Side-chain chemistry of a minibinder against a gonococcal histidine-binding protein

A surface that mixes aromatic rings with charged side chains poses a double problem: a binder must cover the nonpolar patches without stranding nearby charges away from water or a partner. The target here, the probable histidine-binding protein of Neisseria gonorrhoeae, presented such a surface across helices, strands and loops.

Target sequence: CGGQGKDAAAPAANPGKVYRVASNAEFAPFESLDSKGNVEGFDVDLMNAMAKAGNFKIEFKHQPWDSLFPALNNGDADIVMSGVTITDDRKQSMDFSDPYFEITQVVLVPKGKKVSSSDDLKKMNKVGVVTGHTGDFSVSKLLGNDNPKIARFENVPLIIKELENGGLDSVVSDSAVIANYVKNNPAKGMDFVTLPDFTTEHYGIAVRKGDEATVKMLNDALEKVRESGEYDKIYAKYFAKEGGQAAK

The starting design was a helical minibinder of 63 residues: MTKDEKWFKEHMLRMIKLYAEQLAEEGVSEERIAKFVEEMLKPPNSEDAYIKYMRFMEEVENE

All structures and effects on binding were computed predictions, not measurements. Each design was built on and compared with the baseline, the best design up to that point. Substitutions always refer to the binder, and residues numbered above 63 belong to the target.

1. The first design was p.Phe8Trp + p.Ile51Leu + p.Tyr53Phe. In helix 1, Phe8 had nestled among target Pro99, Tyr100, Phe101, Glu102 and His202; in helix 3, Ile51 had rested on Phe192 and Tyr53 had grazed Lys241. When assessed, the binder was predicted to underperform the baseline. Trp8 kept only Tyr100 and Phe101, although Leu51 added Ser175 and Phe53 settled against Lys241. The larger ring may have fitted poorly, but this design could not separate the three effects.

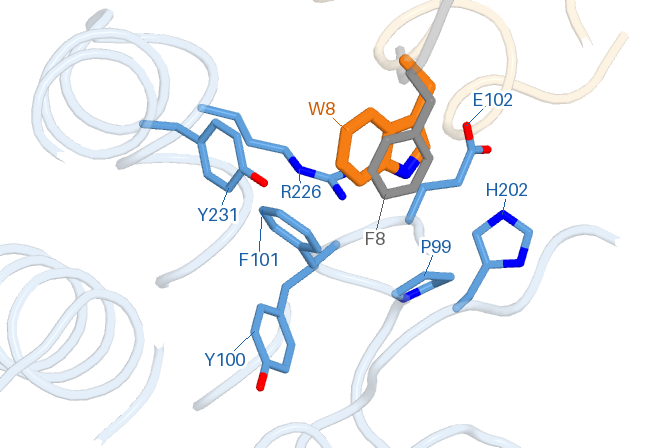
The p.Phe8Trp substitution, with the old side chain gray, the new one orange, and target residues including Pro99, Tyr100 and Phe101 blue. Throughout, dashed lines are the polar contacts of just the one model drawn; a bond that most other predictions lack is treated as absent in the text.

2. The substitution p.Arg55Gln replaced a helix 3 arginine that had formed a salt bridge with target Asp191, lain against Phe192 and hydrogen-bonded to its backbone. Modeling suggested that the binder retained its affinity. Gln55 only brushed Phe192, so the arginine's interactions apparently contributed little net benefit.

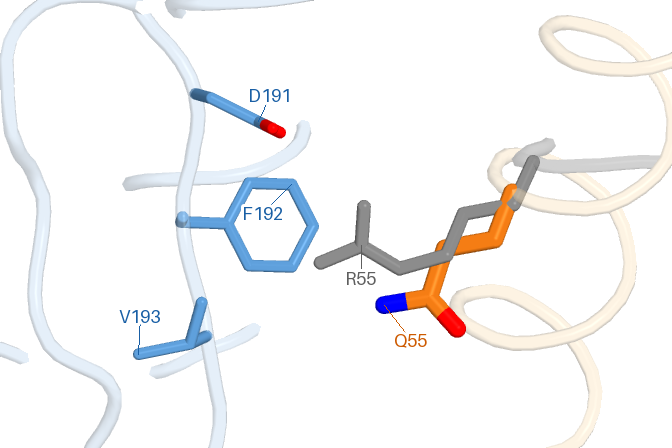
The p.Arg55Gln substitution beside target Asp191, Phe192 and Val193.

3. In p.Ser46Ala, a helix 3 serine without a stable target partner lost its hydroxyl. Predicted affinity was unaltered. Ala46 found no partner either, suggesting that the hydroxyl was dispensable.

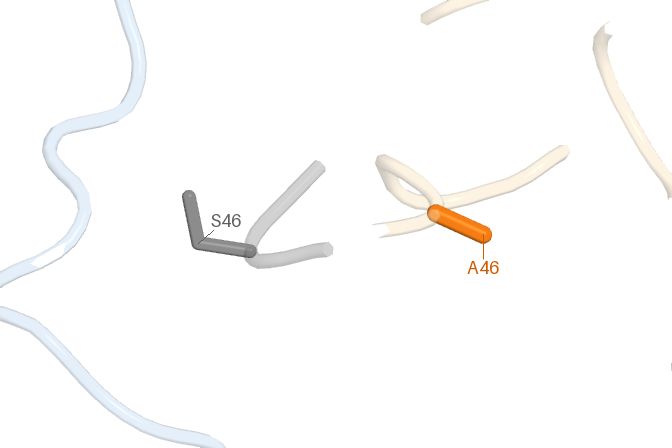
The p.Ser46Ala substitution, with the old binder overlaid on the new pose and no target residue close enough to draw.

4. With p.Arg55Asp, the side chain paired with target Asp191 reversed its charge. Given this change, the binder was expected to bind no differently. Asp55 lost the Phe192 contacts and faced the like charge of Asp191, while helix 1 gained contacts with target Ala246 and Ala247. Those gains may have compensated, or water may have screened the repulsion.

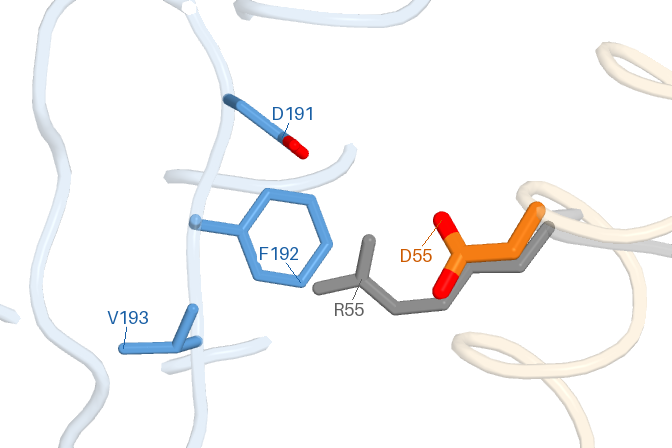
The p.Arg55Asp substitution near target Asp191, Phe192 and Val193.

5. This design combined p.Met15Asn + p.Asp48Ser + p.Arg55Asp. Met15, in helix 1, had lain against target Asp232 and Tyr235; Asp48, in helix 3, had skimmed Glu102, Thr104 and Ser175; Arg55 had engaged Asp191 and Phe192. The prediction marked it as probably a worse binder. Asn15 kept only Tyr235, Ser48 made no lasting contact, and Asp55 again faced Asp191. Since p.Arg55Asp alone had been neutral, the cost probably involved the other substitutions, perhaps through lost methionine packing.

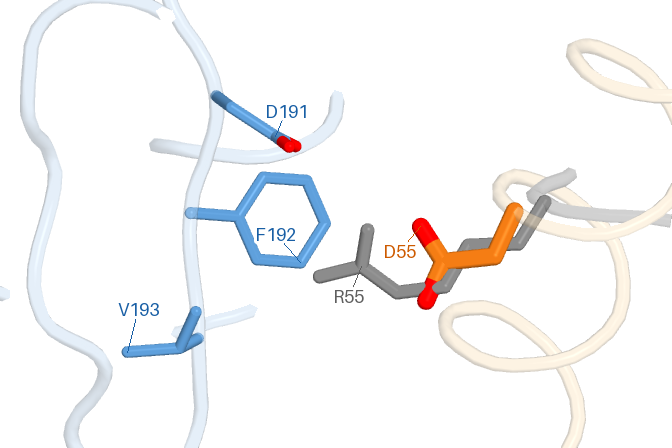
The p.Arg55Asp component of the combination, with target Asp191, Phe192 and Val193.

6. The substitution p.Tyr19Ile removed a helix 1 tyrosine that had hydrogen-bonded to the backbone of target Phe239 and touched Ala240. Once it was made, the modeled interaction was undermined. Ile19 still touched Ala240, but the hydrogen bond vanished and the binder shifted. Either the ring or its hydroxyl could have mattered.

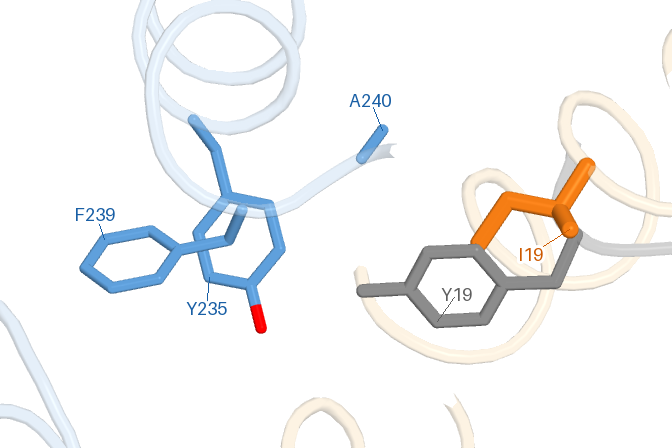
The p.Tyr19Ile substitution beside target Tyr235, Phe239 and Ala240.

7. In p.Tyr19Phe, the ring stayed and only the hydroxyl that had reached target Phe239 was removed. This binder also fell below the baseline in predicted binding. Phe19 kept the Ala240 contact, yet the pose moved again. Both replacements thus pointed to the backbone hydrogen bond as a likely positioning anchor.

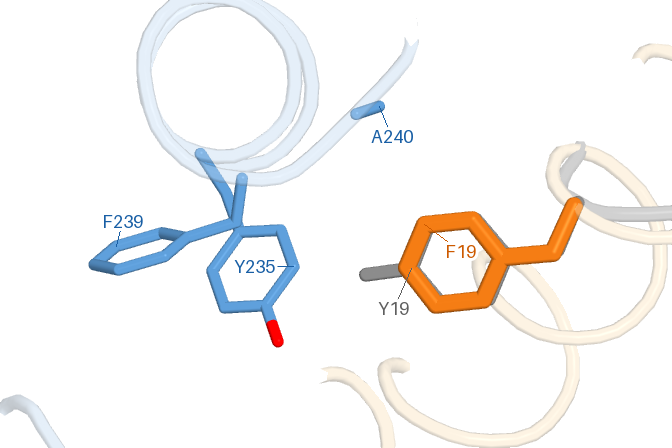
The p.Tyr19Phe substitution with target Tyr235, Phe239 and Ala240.

8. Made alone, p.Phe8Trp enlarged the ring seated against target residues Pro99 through Glu102 and His202. Modeling suggested a large loss of affinity. Trp8 kept Tyr100 and Phe101 but exchanged its other partners for Arg226 and Tyr231 as the binder moved. Both designs carrying Trp8 had now fared worse, consistent with a site too tight for an indole.

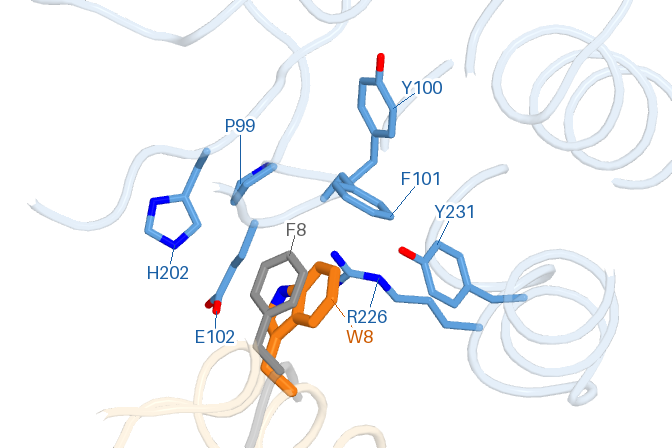
The p.Phe8Trp substitution among target residues including Tyr100, Phe101, Arg226 and Tyr231.

9. Next came p.His11Phe + p.Asp48Asn + p.Met54Leu. His11, in helix 1, had touched target Tyr231 and Tyr235 and hydrogen-bonded to Asp232. Asp48 had made only glancing contacts, and Met54, in helix 3, had covered Ala179, Lys183 and Phe192. Computed affinity was essentially unchanged. Phe11 kept both tyrosines and traded the hydrogen bond for packing, Asn48 stayed peripheral, and Leu54 lost Phe192. Broadly similar shapes may have sufficed.

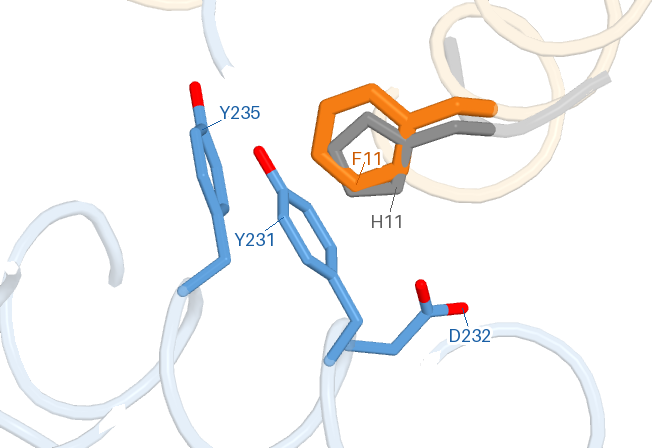
The p.His11Phe substitution against target Tyr231, Asp232 and Tyr235.

10. The substitution p.Ser46Phe put an aromatic ring where serine had lacked a consistent target contact. With it, the binder was expected to bind better, and it became the baseline. Phe46 had no consistent contact either, although binder Met57 now reached target Lys241. The contacts did not clearly explain the gain.

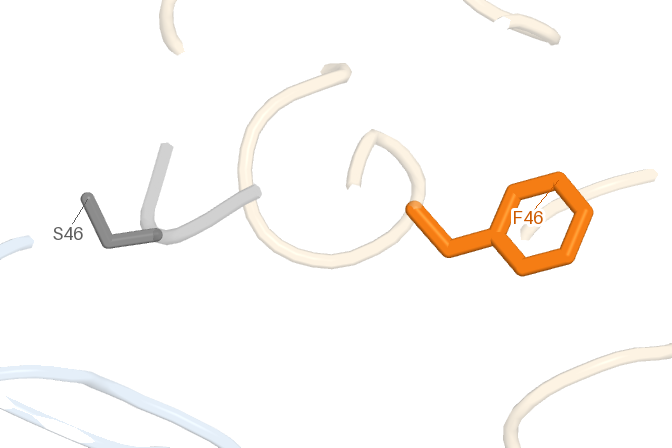
The p.Ser46Phe substitution, with the old binder superimposed on the new pose and no target residue within drawing range.

11. In p.Asp4Asn, a helix 1 aspartate was neutralized; it had touched target Pro99 and paired with Arg226 while lying near the like-charged Asp98. The prediction was a probably neutral change, and it was not kept. Asn4 rested against Asp98 and Pro99 and hydrogen-bonded to Arg226. Relief of repulsion may have balanced the lost salt bridge.

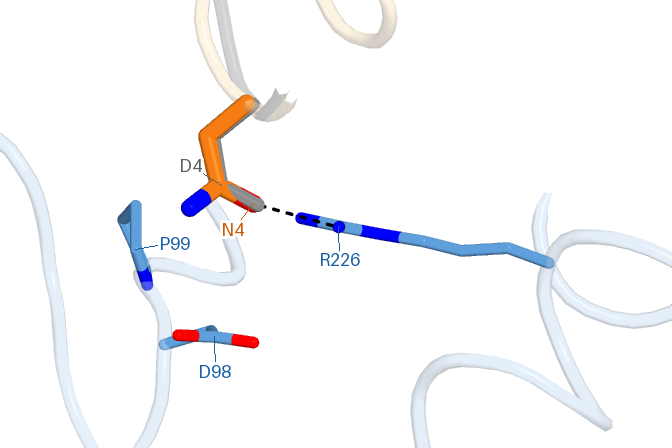
The p.Asp4Asn substitution beside target Asp98, Pro99 and Arg226.

12. The substitution p.Glu47Phe replaced a helix 3 glutamate that had touched target Thr194 at the start but had no stable partner in this baseline. Once it was made, the modeled interaction was slightly strengthened, and the design was carried forward. Phe47 lay among target Phe101, Ser175, Ala176, Ala179 and Phe239, and binder Phe46 reached Glu102. Covering this largely nonpolar patch plausibly supplied the small gain.

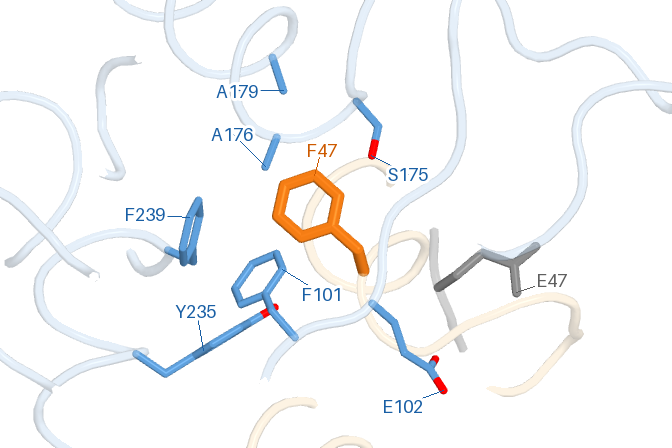
The p.Glu47Phe substitution with target residues including Phe101, Ser175, Ala176, Ala179 and Phe239.

13. With p.His11Glu, an acid replaced the histidine that had bonded to target Asp232 and lain against Tyr231 and Tyr235. When assessed, the binder was predicted to perform like the baseline. Glu11 kept Tyr231 but sat near the negative Asp232. New helix 1 contacts with target Gln245, Ala246 and Ala247 may have offset that cost.

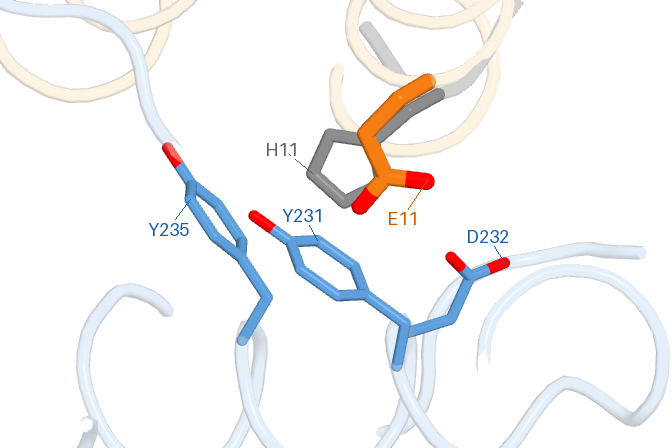
The p.His11Glu substitution near target Tyr231, Asp232 and Tyr235.

14. The substitution p.Phe47Ile removed the ring from the patch around target Phe101, Ala176 and Phe239. Modeling suggested that affinity was retained. Ile47 touched only Thr200, so the ring's broad packing was apparently not essential. The contacts did not explain why its loss cost so little.

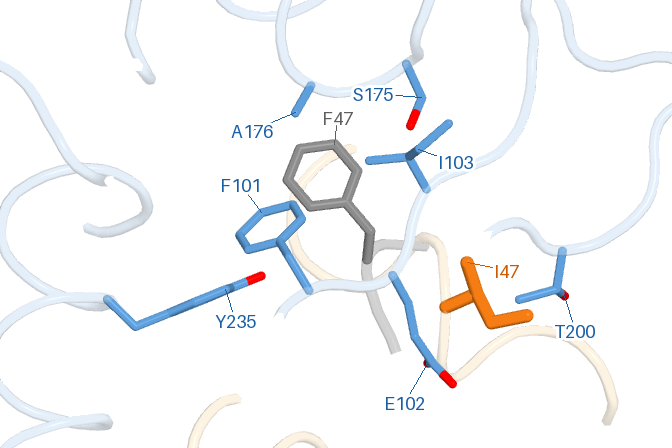
The p.Phe47Ile substitution with target residues including Phe101, Ala176 and Thr200.

15. In p.Phe46Thr, the outgoing phenylalanine had by now settled against target Phe101, Glu102 and Tyr235, with its backbone hydrogen-bonded to Glu102. Predicted affinity was unaltered. Thr46 kept that bond and the Tyr235 contact, while binder Asn45 and Tyr50 gained hydrogen bonds to target Thr200 and Lys183, respectively. These may have made up for the missing ring.

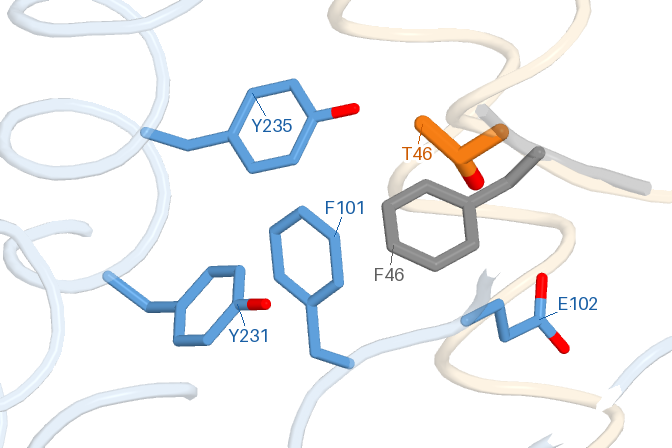
The p.Phe46Thr substitution beside target Phe101, Glu102, Tyr231 and Tyr235.

16. This design carried p.Leu18Met + p.Glu26Tyr + p.Met54Glu. In helix 1, Leu18 had grazed target Ala236 and Ala240 and Glu26 had paired with Lys241; Met54 had covered Ala179, Lys183 and Phe192. Given these changes, the binder was expected to bind worse. Met18 packed against both alanines, Tyr26 lay against Lys241 and Gln245, and Glu54 formed a salt bridge with Lys183 but left Ala179 and Phe192. Lost charge pairing at position 26 or lost nonpolar cover at 54 could have outweighed the additions.

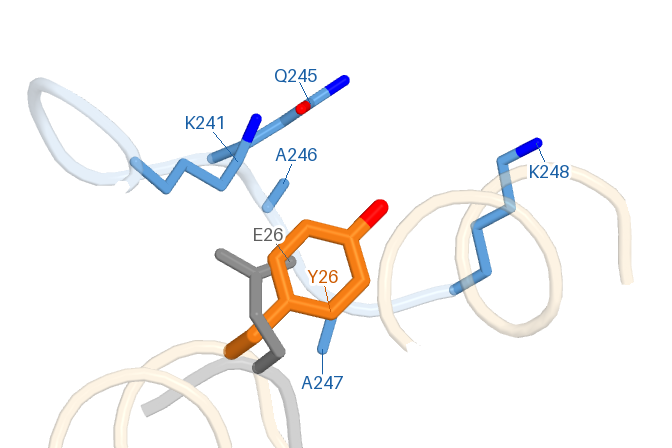
The p.Glu26Tyr substitution with target Lys241 and Gln245 through Lys248.

17. The combination p.His11Phe + p.Glu26Ala + p.Phe47Glu altered the histidine bonded to target Asp232, the glutamate paired with Lys241 and the ring lying against Phe101 and Phe239. The prediction marked it as probably a far worse binder. It could not be placed reliably on the target, so no new contacts could be read. Phe11 and Glu47 had each appeared in designs that docked, casting suspicion on Ala26 or on the combination, although neither was established.

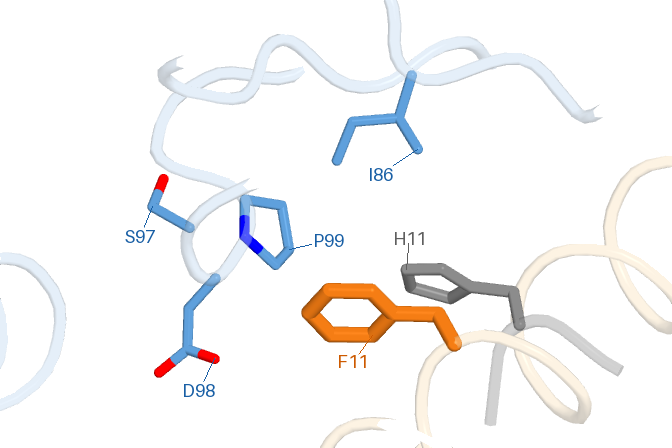
The p.His11Phe substitution, with the old binder overlaid on the new pose, and target Ile86, Ser97, Asp98 and Pro99.

18. With p.Phe47Pro, proline replaced the ring that had covered target Phe101, Ser175, Ala176, Ala179 and Phe239. Once this was done, the modeled interaction weakened. Pro47 touched Glu102 and Thr200 instead, and binder Gln22 lost its hold on target Lys241. Isoleucine had left the same patch without penalty, so proline's constrained backbone and missing amide hydrogen were the likelier cause.

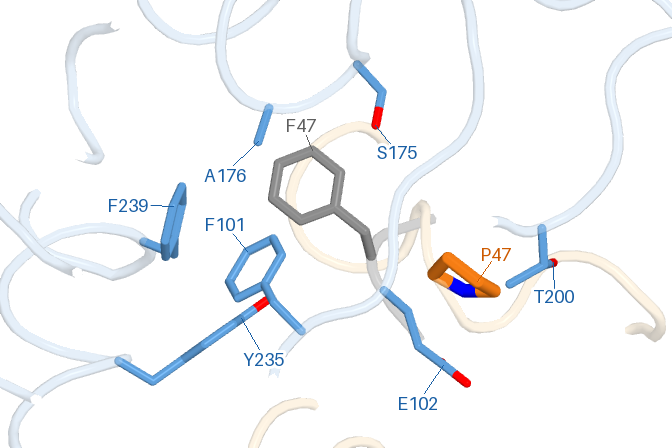
The p.Phe47Pro substitution among target residues including Phe101, Glu102, Thr200 and Phe239.

19. This design joined p.Asp4Asn + p.Gln22Glu + p.Phe46Ser. Asp4 had paired with target Arg226 near Asp98; Gln22, in helix 1, had touched Lys241 and bonded to its backbone; Phe46 had contacted Phe101, Glu102 and Tyr235. When assessed, the binder was predicted to outperform the baseline, and all three were kept. Asn4 hydrogen-bonded to Arg226 without repelling Asp98, Glu22 held the Lys241 contacts despite nearby Glu242, and Ser46 retained the backbone bond to Glu102. Binder Asn45 and Tyr50 gained hydrogen bonds to target Thr200 and Lys183. Better polar matching may have helped, but no single substitution could be credited; p.Asp4Asn alone had earlier been neutral.

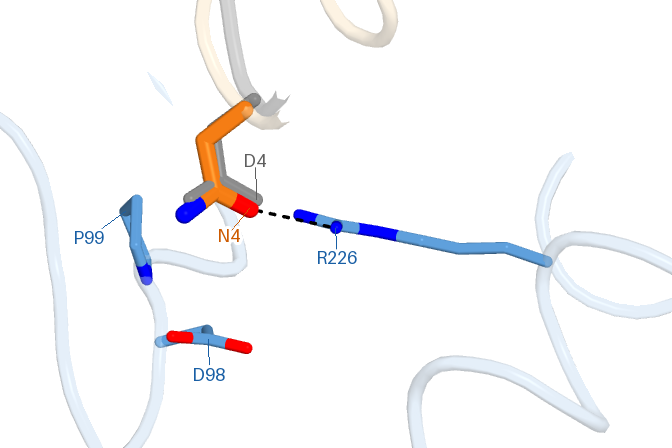
The p.Asp4Asn component of the combination, with target Asp98, Pro99 and Arg226.

Design 19 was the best overall, with a confidently modeled interface and far better predicted binding than the start. Because position 46 had returned to serine, its net change was p.Asp4Asn + p.Gln22Glu + p.Glu47Phe.

Final sequence: MTKNEKWFKEHMLRMIKLYAEELAEEGVSEERIAKFVEEMLKPPNSFDAYIKYMRFMEEVENE

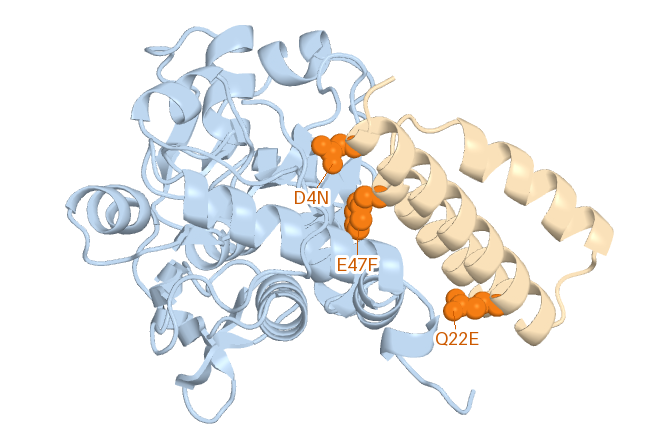
The final complex, with the target pale blue, the binder pale orange and side chains that differ from the start as orange spheres.

The predictions most clearly favored two anchors in binder helix 1: phenylalanine at position 8, against target Pro99 through Glu102 and His202, and tyrosine at 19, with its hydroxyl on the Phe239 backbone. Evidence from combined substitutions more tentatively favored methionine at 15, an acid at 26 facing target Lys241, and a nonpolar side chain at 54. Position 47 slightly preferred a hydrophobic residue, with phenylalanine and isoleucine performing alike.

The best combination also placed a neutral amide at position 4, between target Asp98 and Arg226, and glutamate at 22. Position 46 could be small once its backbone bonded to target Glu102, and positions 11 and 55 tolerated varied chemistry. The predictions disfavored tryptophan at 8, loss of the hydroxyl at 19 and proline at 47, and both combinations that removed the acid at 26 fared worse.